# Editing a minibinder against single-stranded DNA-binding protein

The target is single-stranded DNA-binding protein.

Target sequence: MNKIAATGRVVADAELRFTAAGDPIASFRLASDVGFGDKKTTNWFACQIWGKRGEALAPHLTKGQQVTVFGQLTLREWTNKDGVKAISPDIRVDEIELQGGKQSTAPAKDGGSAPFHVTDEMIPF

Starting binder, 63 residues: SPNQERYLRRMMRNINRLRAEVEEAEARGDPKAEQERQDLAGLEEMYAYKKQYYEEEEAAAQQ

Co-folded model of the target and the binder:
């Protein structure tokens, strides 16, 4: 058992899919940067939010949305068609926060402090 | 399965949209174009992984 926390951006709009039993799964690719400048590296996580919560969140998980995910990491090894081994870092998301990439209640911004919540304002980047 | 195929088609549509955006950003010299190209490659890798994963599950289910 592990617990990972990762902050990053949604690479493309989340896709909603369903199991054979009809259970919804929201799936998206999270780009999480580590480091700065020429030492910056990006990790692309395959994130999944199961159930009705995932179904409700999927429309809000659009390209460029900044998020923080908390969940369980699984490193899934696979061999591509060229015979090269690769690893898919999969996160089963337990908790997610949608943000504009800044602190949510910081009044340091000019006028009209925006809540960082998903309910009434989405943060464009 | 039909659900898996629909999911993969939607993912490919998102890949194609992002690729067009990246190509346009590259053509205008946008400094963010390189990061977006890397993000595109990451999404393409996820597609390849999911596609292969589903193909292997179907093969195993037939045994």
């Amino acid at each position: 058992m592990n617990k990972i926390a990762a902050t990053g951006r949604v690479v493309a709009d989340a896709e909603l899919r369903f199991t054979a039993a009809g259970d919804p799964i929201a799936s998206f690719r999270l780009a999480s940067d580590v480091g700065f400048g020429d030492k910056k590296t990006t990790n692309w996580f395959a994130c999944q939010i199961w159930g009705k919560r995932g179904e409700a969140l999927a429309p809000h998980l659009t390209k460029g949305q900044q998020v923080t995910v908390f969940g369980q990491l699984t490193l899934r090894e696979w061999t591509n068609k060229d015979g090269v081994k690769a690893i898919s870092p999969d996160i089963r998301v337990d908790e997610i926060e949608l943000q504009g990439g800044k602190q949510s209640t910081a009044p340091a911004k000019d006028g009209g402090s925006a809540p960082f919540h998903v309910t009434d304002e989405m943060i464009p980047f | 399965s039909p659900n898996q195929e629909r999911y993969l088609r939607r993912m490919m549509r998102n890949i194609n949209r992002l690729r067009a955006e990246v190509e346009e950003a590259e053509a205008r010299g946008d400094p963010k174009a390189e990061q977006e190209r890397q993000d595109l490659a990451g999404l393409e890798e996820m597609y390849a992984y999911k596609k292969q994963y589903y193909e292997e599950e179907e093969a195993a289910a037939q045994q």

All structures and binding outcomes here are computed predictions, and none comes from an assay.

## Step 1

The variant with Tyr7Arg, Arg10Lys, Met11Gln and Glu36Gln shows much poorer predicted binding than the parent (the best design so far, here the starting binder). In the parent's first helix, Tyr7 rests against target Glu15, Arg17 and Ser27, while Arg10 contacts Glu15 and hydrogen-bonds to the backbone of target Leu16. Met11 and Glu36 make little or no contact. The variant cannot be placed reliably, but a positive charge replacing a ring beside target Arg17 is a plausible liability.

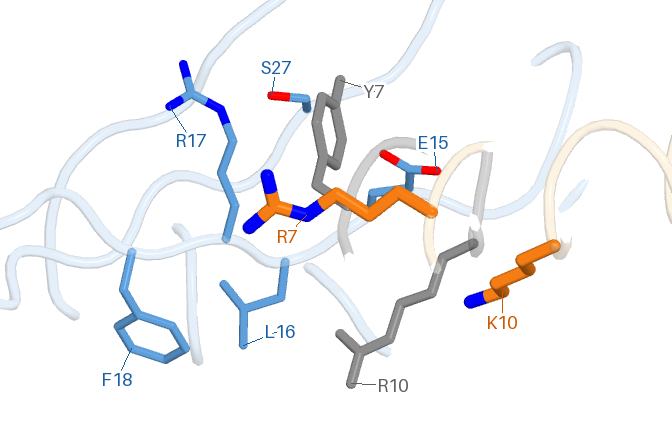
Tyr7Arg and Arg10Lys near target Glu15, Leu16, Arg17 and Ser27, with old side chains in gray, new ones in orange and target residues in blue. Only one of the repeated predictions is pictured each time, with dashes for its possible hydrogen bonds; a bond that most other predictions lack is treated as absent in the text.

## Step 2

Predicted affinity for the variant with Leu18Ile, Leu43Met, Glu45Arg and Gln52Glu drops sharply. The parent's Leu18 and Leu43 lie against target Lys63 and Val11, respectively. On the second helix, Glu45 forms a salt bridge with target Arg29, and Gln52 contacts target Trp78 and hydrogen-bonds to the Thr79 backbone. No dependable pose emerges, though the charge reversal facing Arg29 is a likely contributor.

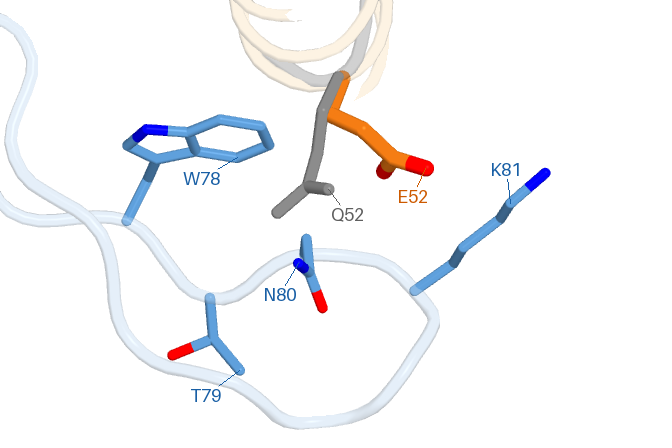
Gln52Glu near target Trp78, Thr79 and Lys81, with the variant laid onto the parent's pose.

## Step 3

With Asn14Asp, Asp39Leu, Glu45Gln and Ala48Arg, modelled affinity for the target decreases greatly, and the binding mode is uncertain. The parent's Asn14 hydrogen-bonds to target Glu15 and the Asp13 backbone, so aspartate there would sit among like charges. Binder Asp39 and Glu45 pair with target Arg9 and Arg29, and neutral replacements cannot keep those salt bridges. Arginine also adds bulk where binder Ala48 meets target Trp78.

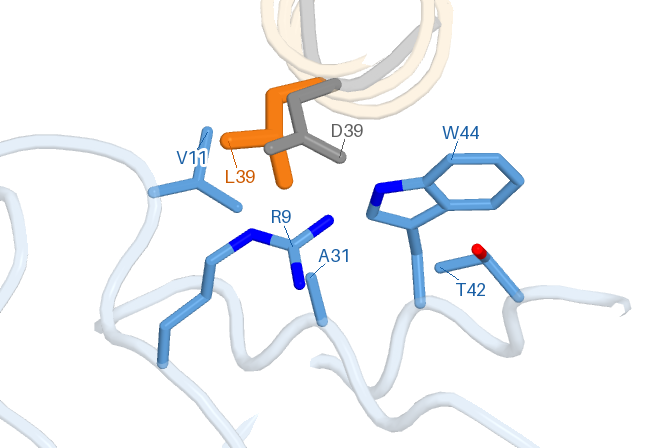
Asp39Leu near target Arg9, Val11 and Trp44, with the variant laid onto the parent's pose.

## Step 4

The binder bearing Ala48Leu and Lys50Pro is predicted to engage the target far less tightly than the parent does. Its Ala48 formerly lay against target Trp78, and its Lys50 sat near the like charge of target Arg17. Proline removes that charge but probably disrupts the second helix, and leucine may crowd the tryptophan. Without a trustworthy pose, both explanations remain inferences.

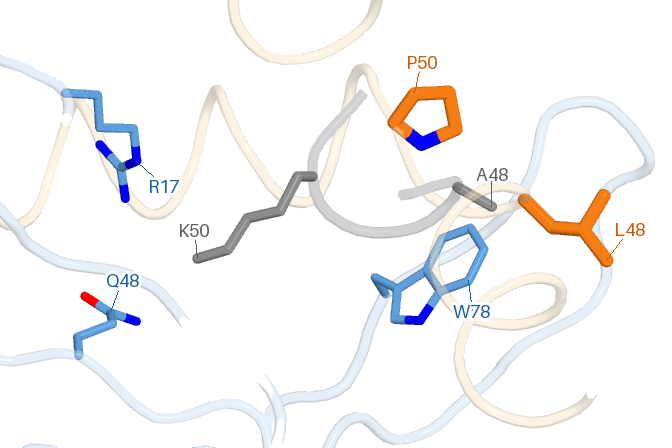
Lys50Pro and Ala48Leu with target Arg17, Gln48 and Trp78.

## Step 5

The Gln35Leu, Leu43Phe variant shows much weaker computed binding and no well-defined pose. The parent's Gln35 lies along target Arg9 and hydrogen-bonds to target Lys40, which a leucine side chain cannot do. Phenylalanine may also be too bulky where binder Leu43 meets target Val11.

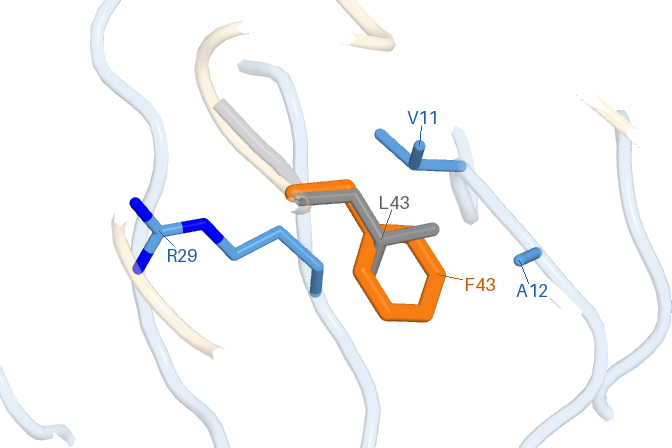
Leu43Phe near target Val11, Ala12 and Arg29, with the variant laid onto the parent's pose.

## Step 6

Predicted affinity for the Gln38Lys, Asp39Ile variant goes down steeply, and its placement is unresolved. In the parent, Gln38 rests on target Trp44. Neighbouring Asp39 hydrogen-bonds to that tryptophan, contacts target Val11 and forms a salt bridge with target Arg9. Isoleucine can supply neither polar interaction, and lysine adds positive charge to an already basic region.

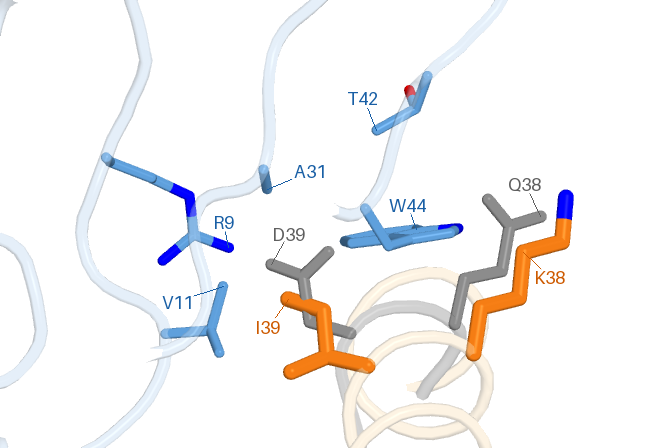
Asp39Ile and Gln38Lys near target Arg9, Val11 and Trp44.

## Step 7

The Asn14Tyr, Leu18Tyr variant's expected affinity decreases by a wide margin. The parent's compact Asn14 fits against target Ala12 while hydrogen-bonding to Asp13 and Glu15, and its Leu18 contacts target Lys63. Large rings on successive helical turns may not fit along this stretch, although the pose is too uncertain to confirm a clash.

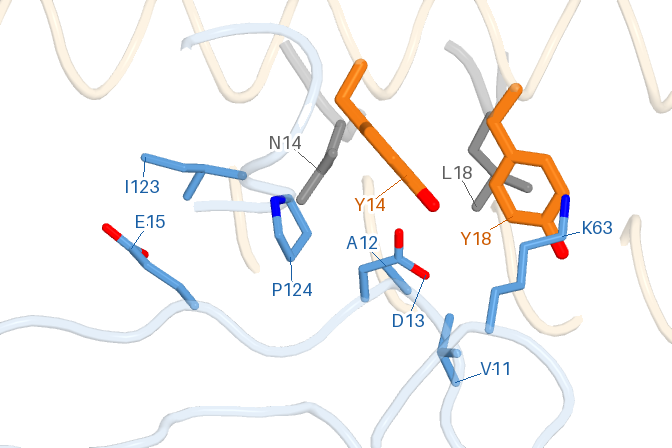
Asn14Tyr and Leu18Tyr near target Ala12, Asp13, Glu15 and Lys63.

## Step 8

The binder bearing Glu45Arg and Tyr54Leu engages the target much less tightly than the parent in the prediction, with no reliable pose. The parent's Tyr54 only grazes target Arg17, whereas its Glu45 pairs with target Arg29. As in step 2, turning that attraction into repulsion is a likely cause, though the edit is not isolated.

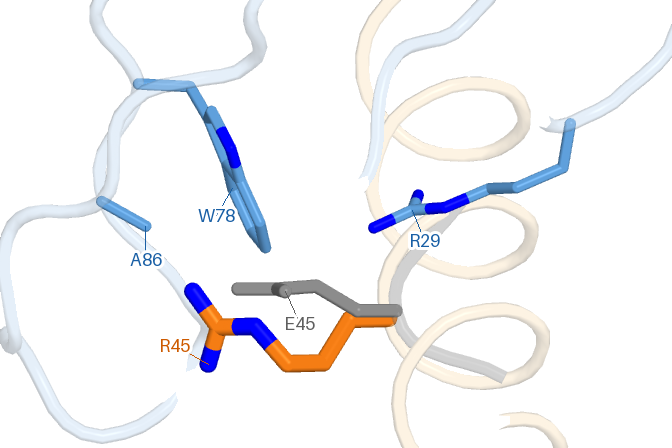
Glu45Arg near target Arg29, Trp78 and Ala86.

## Step 9

The Arg17Ile, Tyr49Asn variant shows far poorer modelled binding and cannot be positioned with confidence. Binder Arg17 normally forms a salt bridge with target Asp13, and binder Tyr49 spreads across target Arg76, Trp78 and Ser88. Isoleucine lacks the charge and asparagine lacks the broad aromatic face, so both helices probably lose support.

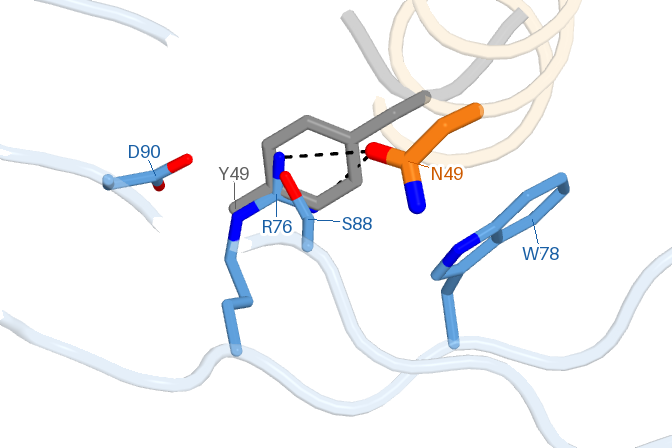
Tyr49Asn near target Arg76, Trp78, Ser88 and Asp90.

## Step 10

Predicted affinity for the Tyr7Trp, Arg17Met variant falls heavily, again without a settled pose. Tryptophan keeps binder position 7 aromatic but may be too large for the surface formed by target Glu15, Arg17 and Ser27. Methionine cannot maintain the parent's salt bridge to target Asp13, and either edit could be responsible.

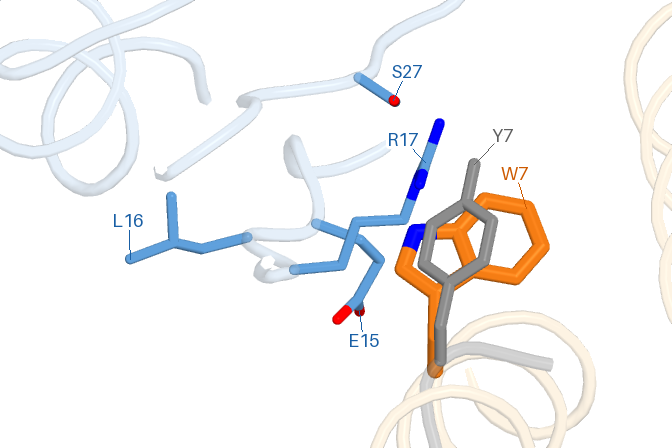
Tyr7Trp near target Glu15, Arg17 and Ser27.

## Step 11

With Arg10Ser, Asp39Glu, Ala48Asp and Tyr53Leu, computed affinity for the target decreases, and the pose remains uncertain. Serine is probably too short to reach the target Leu16 backbone as binder Arg10 does. Glutamate keeps the charge of binder Asp39, but its extra length may misalign it with target Arg9 and Trp44. Aspartate at binder position 48 would face the ring of target Trp78, while the parent's Tyr53 has no consistent contact to lose.

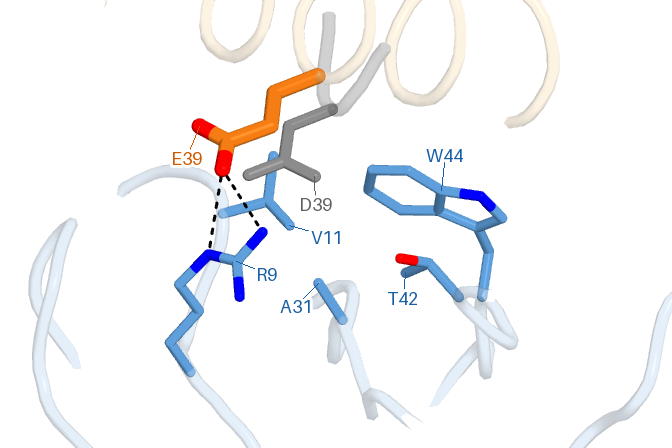
Asp39Glu near target Arg9, Val11 and Trp44.

## Step 12

The binder bearing Tyr7Phe and Arg17Ala is expected to engage the target less tightly than the parent does, and its binding mode is unresolved. Phenylalanine retains the ring that meets target Glu15, Arg17 and Ser27. Alanine gives up the salt bridge with target Asp13, the more drastic change and the likelier cause. None of the edits so far is carried forward.

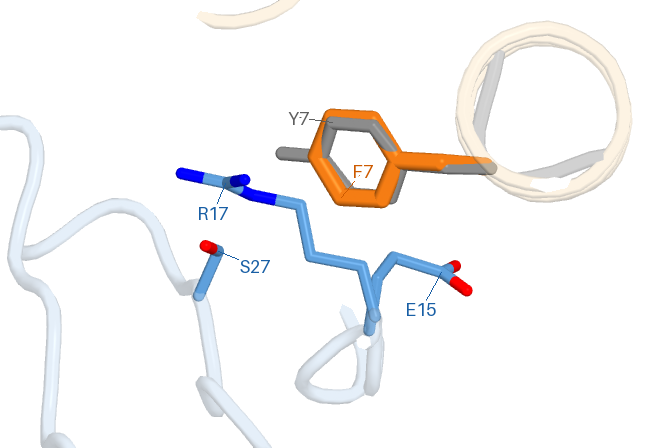
Tyr7Phe near target Glu15, Arg17 and Ser27.

## Step 13

The Arg10Gly, Gly42Ser variant shows much better predicted binding and becomes the parent. On the second helix, Ser42 keeps glycine's backbone hydrogen bond to target Arg29 and adds contact with target Trp44. On the first, Gly10 loses the hydrogen bond to target Leu16 and only brushes Glu15. Binder Leu43 also eases away from target Val11.

A small side chain filling space beside Trp44 could explain the gain, and serine suits a helix somewhat better than glycine. The edits come together, so neither takes sole credit, but binder Arg10 is evidently dispensable in this combination.

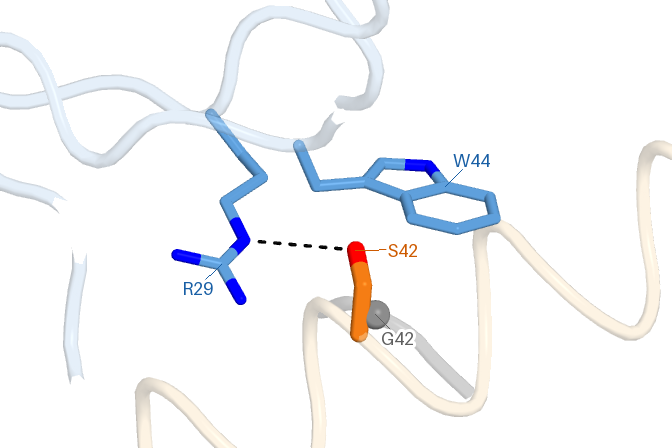
Gly42Ser with target Arg29 and Trp44.

## Step 14

Predicted affinity for the Tyr7Phe, Leu43Val variant goes down, and the parent stays. Binder Phe7 contacts target Glu15, Arg17 and Ser27 just as tyrosine does. Binder Val43, like the parent's leucine, only skims target Ala12 and Arg29, with an added light touch on Val11. These contacts do not explain the decline, though valine's lower helix propensity may contribute.

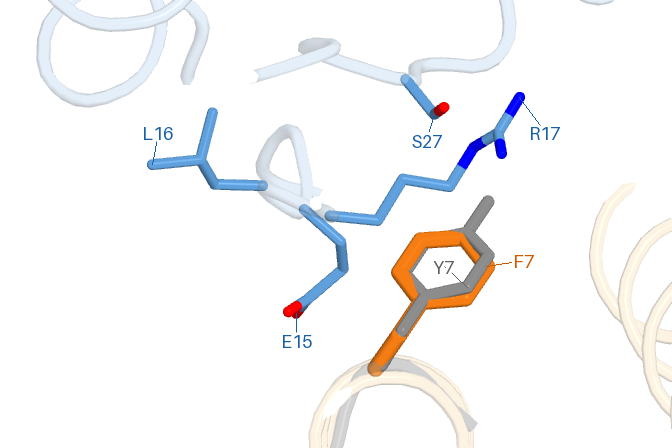
Tyr7Phe with target Glu15, Leu16, Arg17 and Ser27.

## Step 15

The Glu36Ser, Tyr54Glu variant's modelled affinity decreases markedly, so both edits are dropped. The parent's Glu36 and Tyr54 lightly touch target Lys63 and Arg17, respectively, and neither replacement holds a consistent contact. Elsewhere, binder Glu55 loses its salt bridge with target Lys81, and binder Lys50 is no longer close to target Arg17. These distant changes suggest a shift of the second helix that may cost more than the faint contacts themselves.

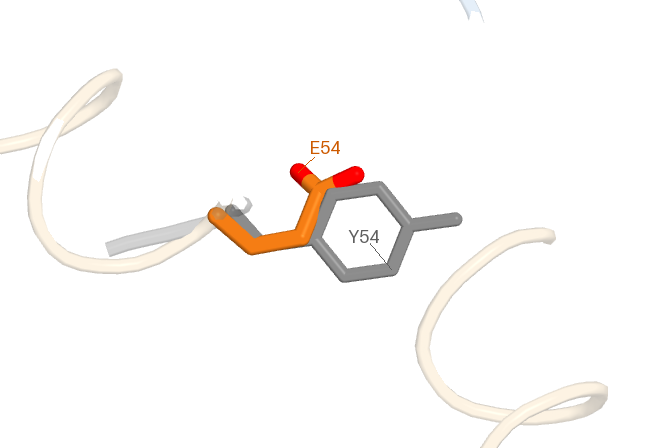
Tyr54Glu, with the parent laid onto the new pose and no target residue close enough to draw.

## Step 16

The binder bearing Tyr7Phe, Gln38Glu, Met46Asp and Tyr53Met is predicted to engage the target more tightly than the parent does, and replaces it. Binder Asp46 gives up methionine's contact with target Ala46 but stays against target Arg29 and now forms a salt bridge with it. Binder Phe7 keeps tyrosine's contacts, Glu38 still rests on target Trp44, and Met53 just reaches target Arg17. Binder Lys50 no longer sits near that arginine.

The new salt bridge and added negative charge on a basic surface plausibly account for the gain, although no edit is isolated. Tyr7Phe also appears in steps 12 and 14, so it seems tolerated without being a clear benefit.

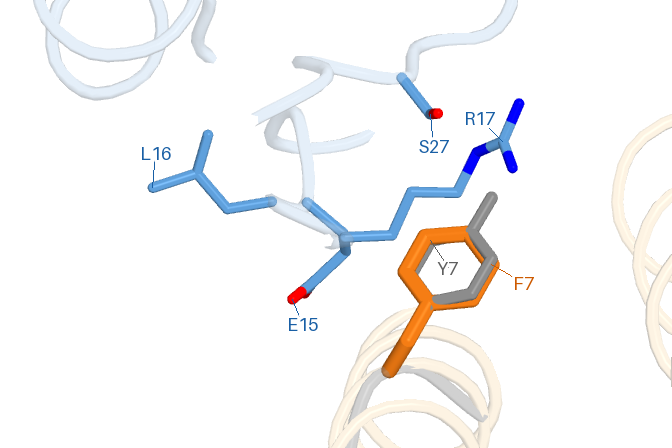
Tyr7Phe beside target Glu15, Leu16, Arg17 and Ser27.

## The resulting design

The step 16 variant is the best overall, with far better predicted binding than the start and a confidently modelled interface. It carries Tyr7Phe, Arg10Gly, Gln38Glu, Gly42Ser, Met46Asp and Tyr53Met.

Final sequence: SPNQERFLRGMMRNINRLRAEVEEAEARGDPKAEQEREDLASLEEDYAYKKQMYEEEEAAAQQ

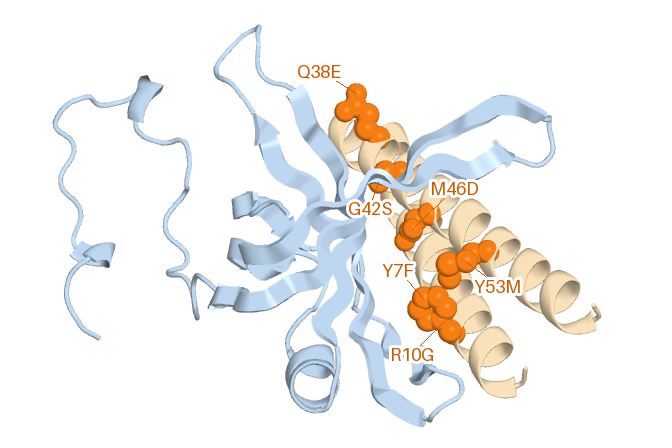
The final complex, with the target in pale blue, the binder in pale orange and side chains that differ from the start as orange spheres.

## What the predictions favor

Because edits are always combined, these preferences are inferences. The predictions favor acidic binder residues facing the target's basic ones: Asp39 at Arg9, Asp46 at Arg29, Glu21 and Glu36 at Lys63, and Glu55 at Lys81.

The target's tryptophans supply the main packing surfaces. Trp44 takes binder Glu38 and a small Ser42, plus a hydrogen bond with Asp39. Trp78 takes a small Ala48, an aromatic Tyr49 and a polar Gln52. Binder Gln35 adds contact with target Arg9 and a hydrogen bond to Thr42. On the first helix, the models favor phenylalanine or tyrosine at position 7, against target Glu15, Arg17 and Ser27, and a compact, neutral hydrogen-bonding residue at 14.

Changes to avoid include positive charge facing target Arg29, replacement of binder Asp39, larger side chains at binder positions 14 and 48, and proline within the second helix. Every variant replacing binder Arg17, Leu43 or Tyr54 also fares worse in prediction, so these are best kept even though they are not prominent in the final interface.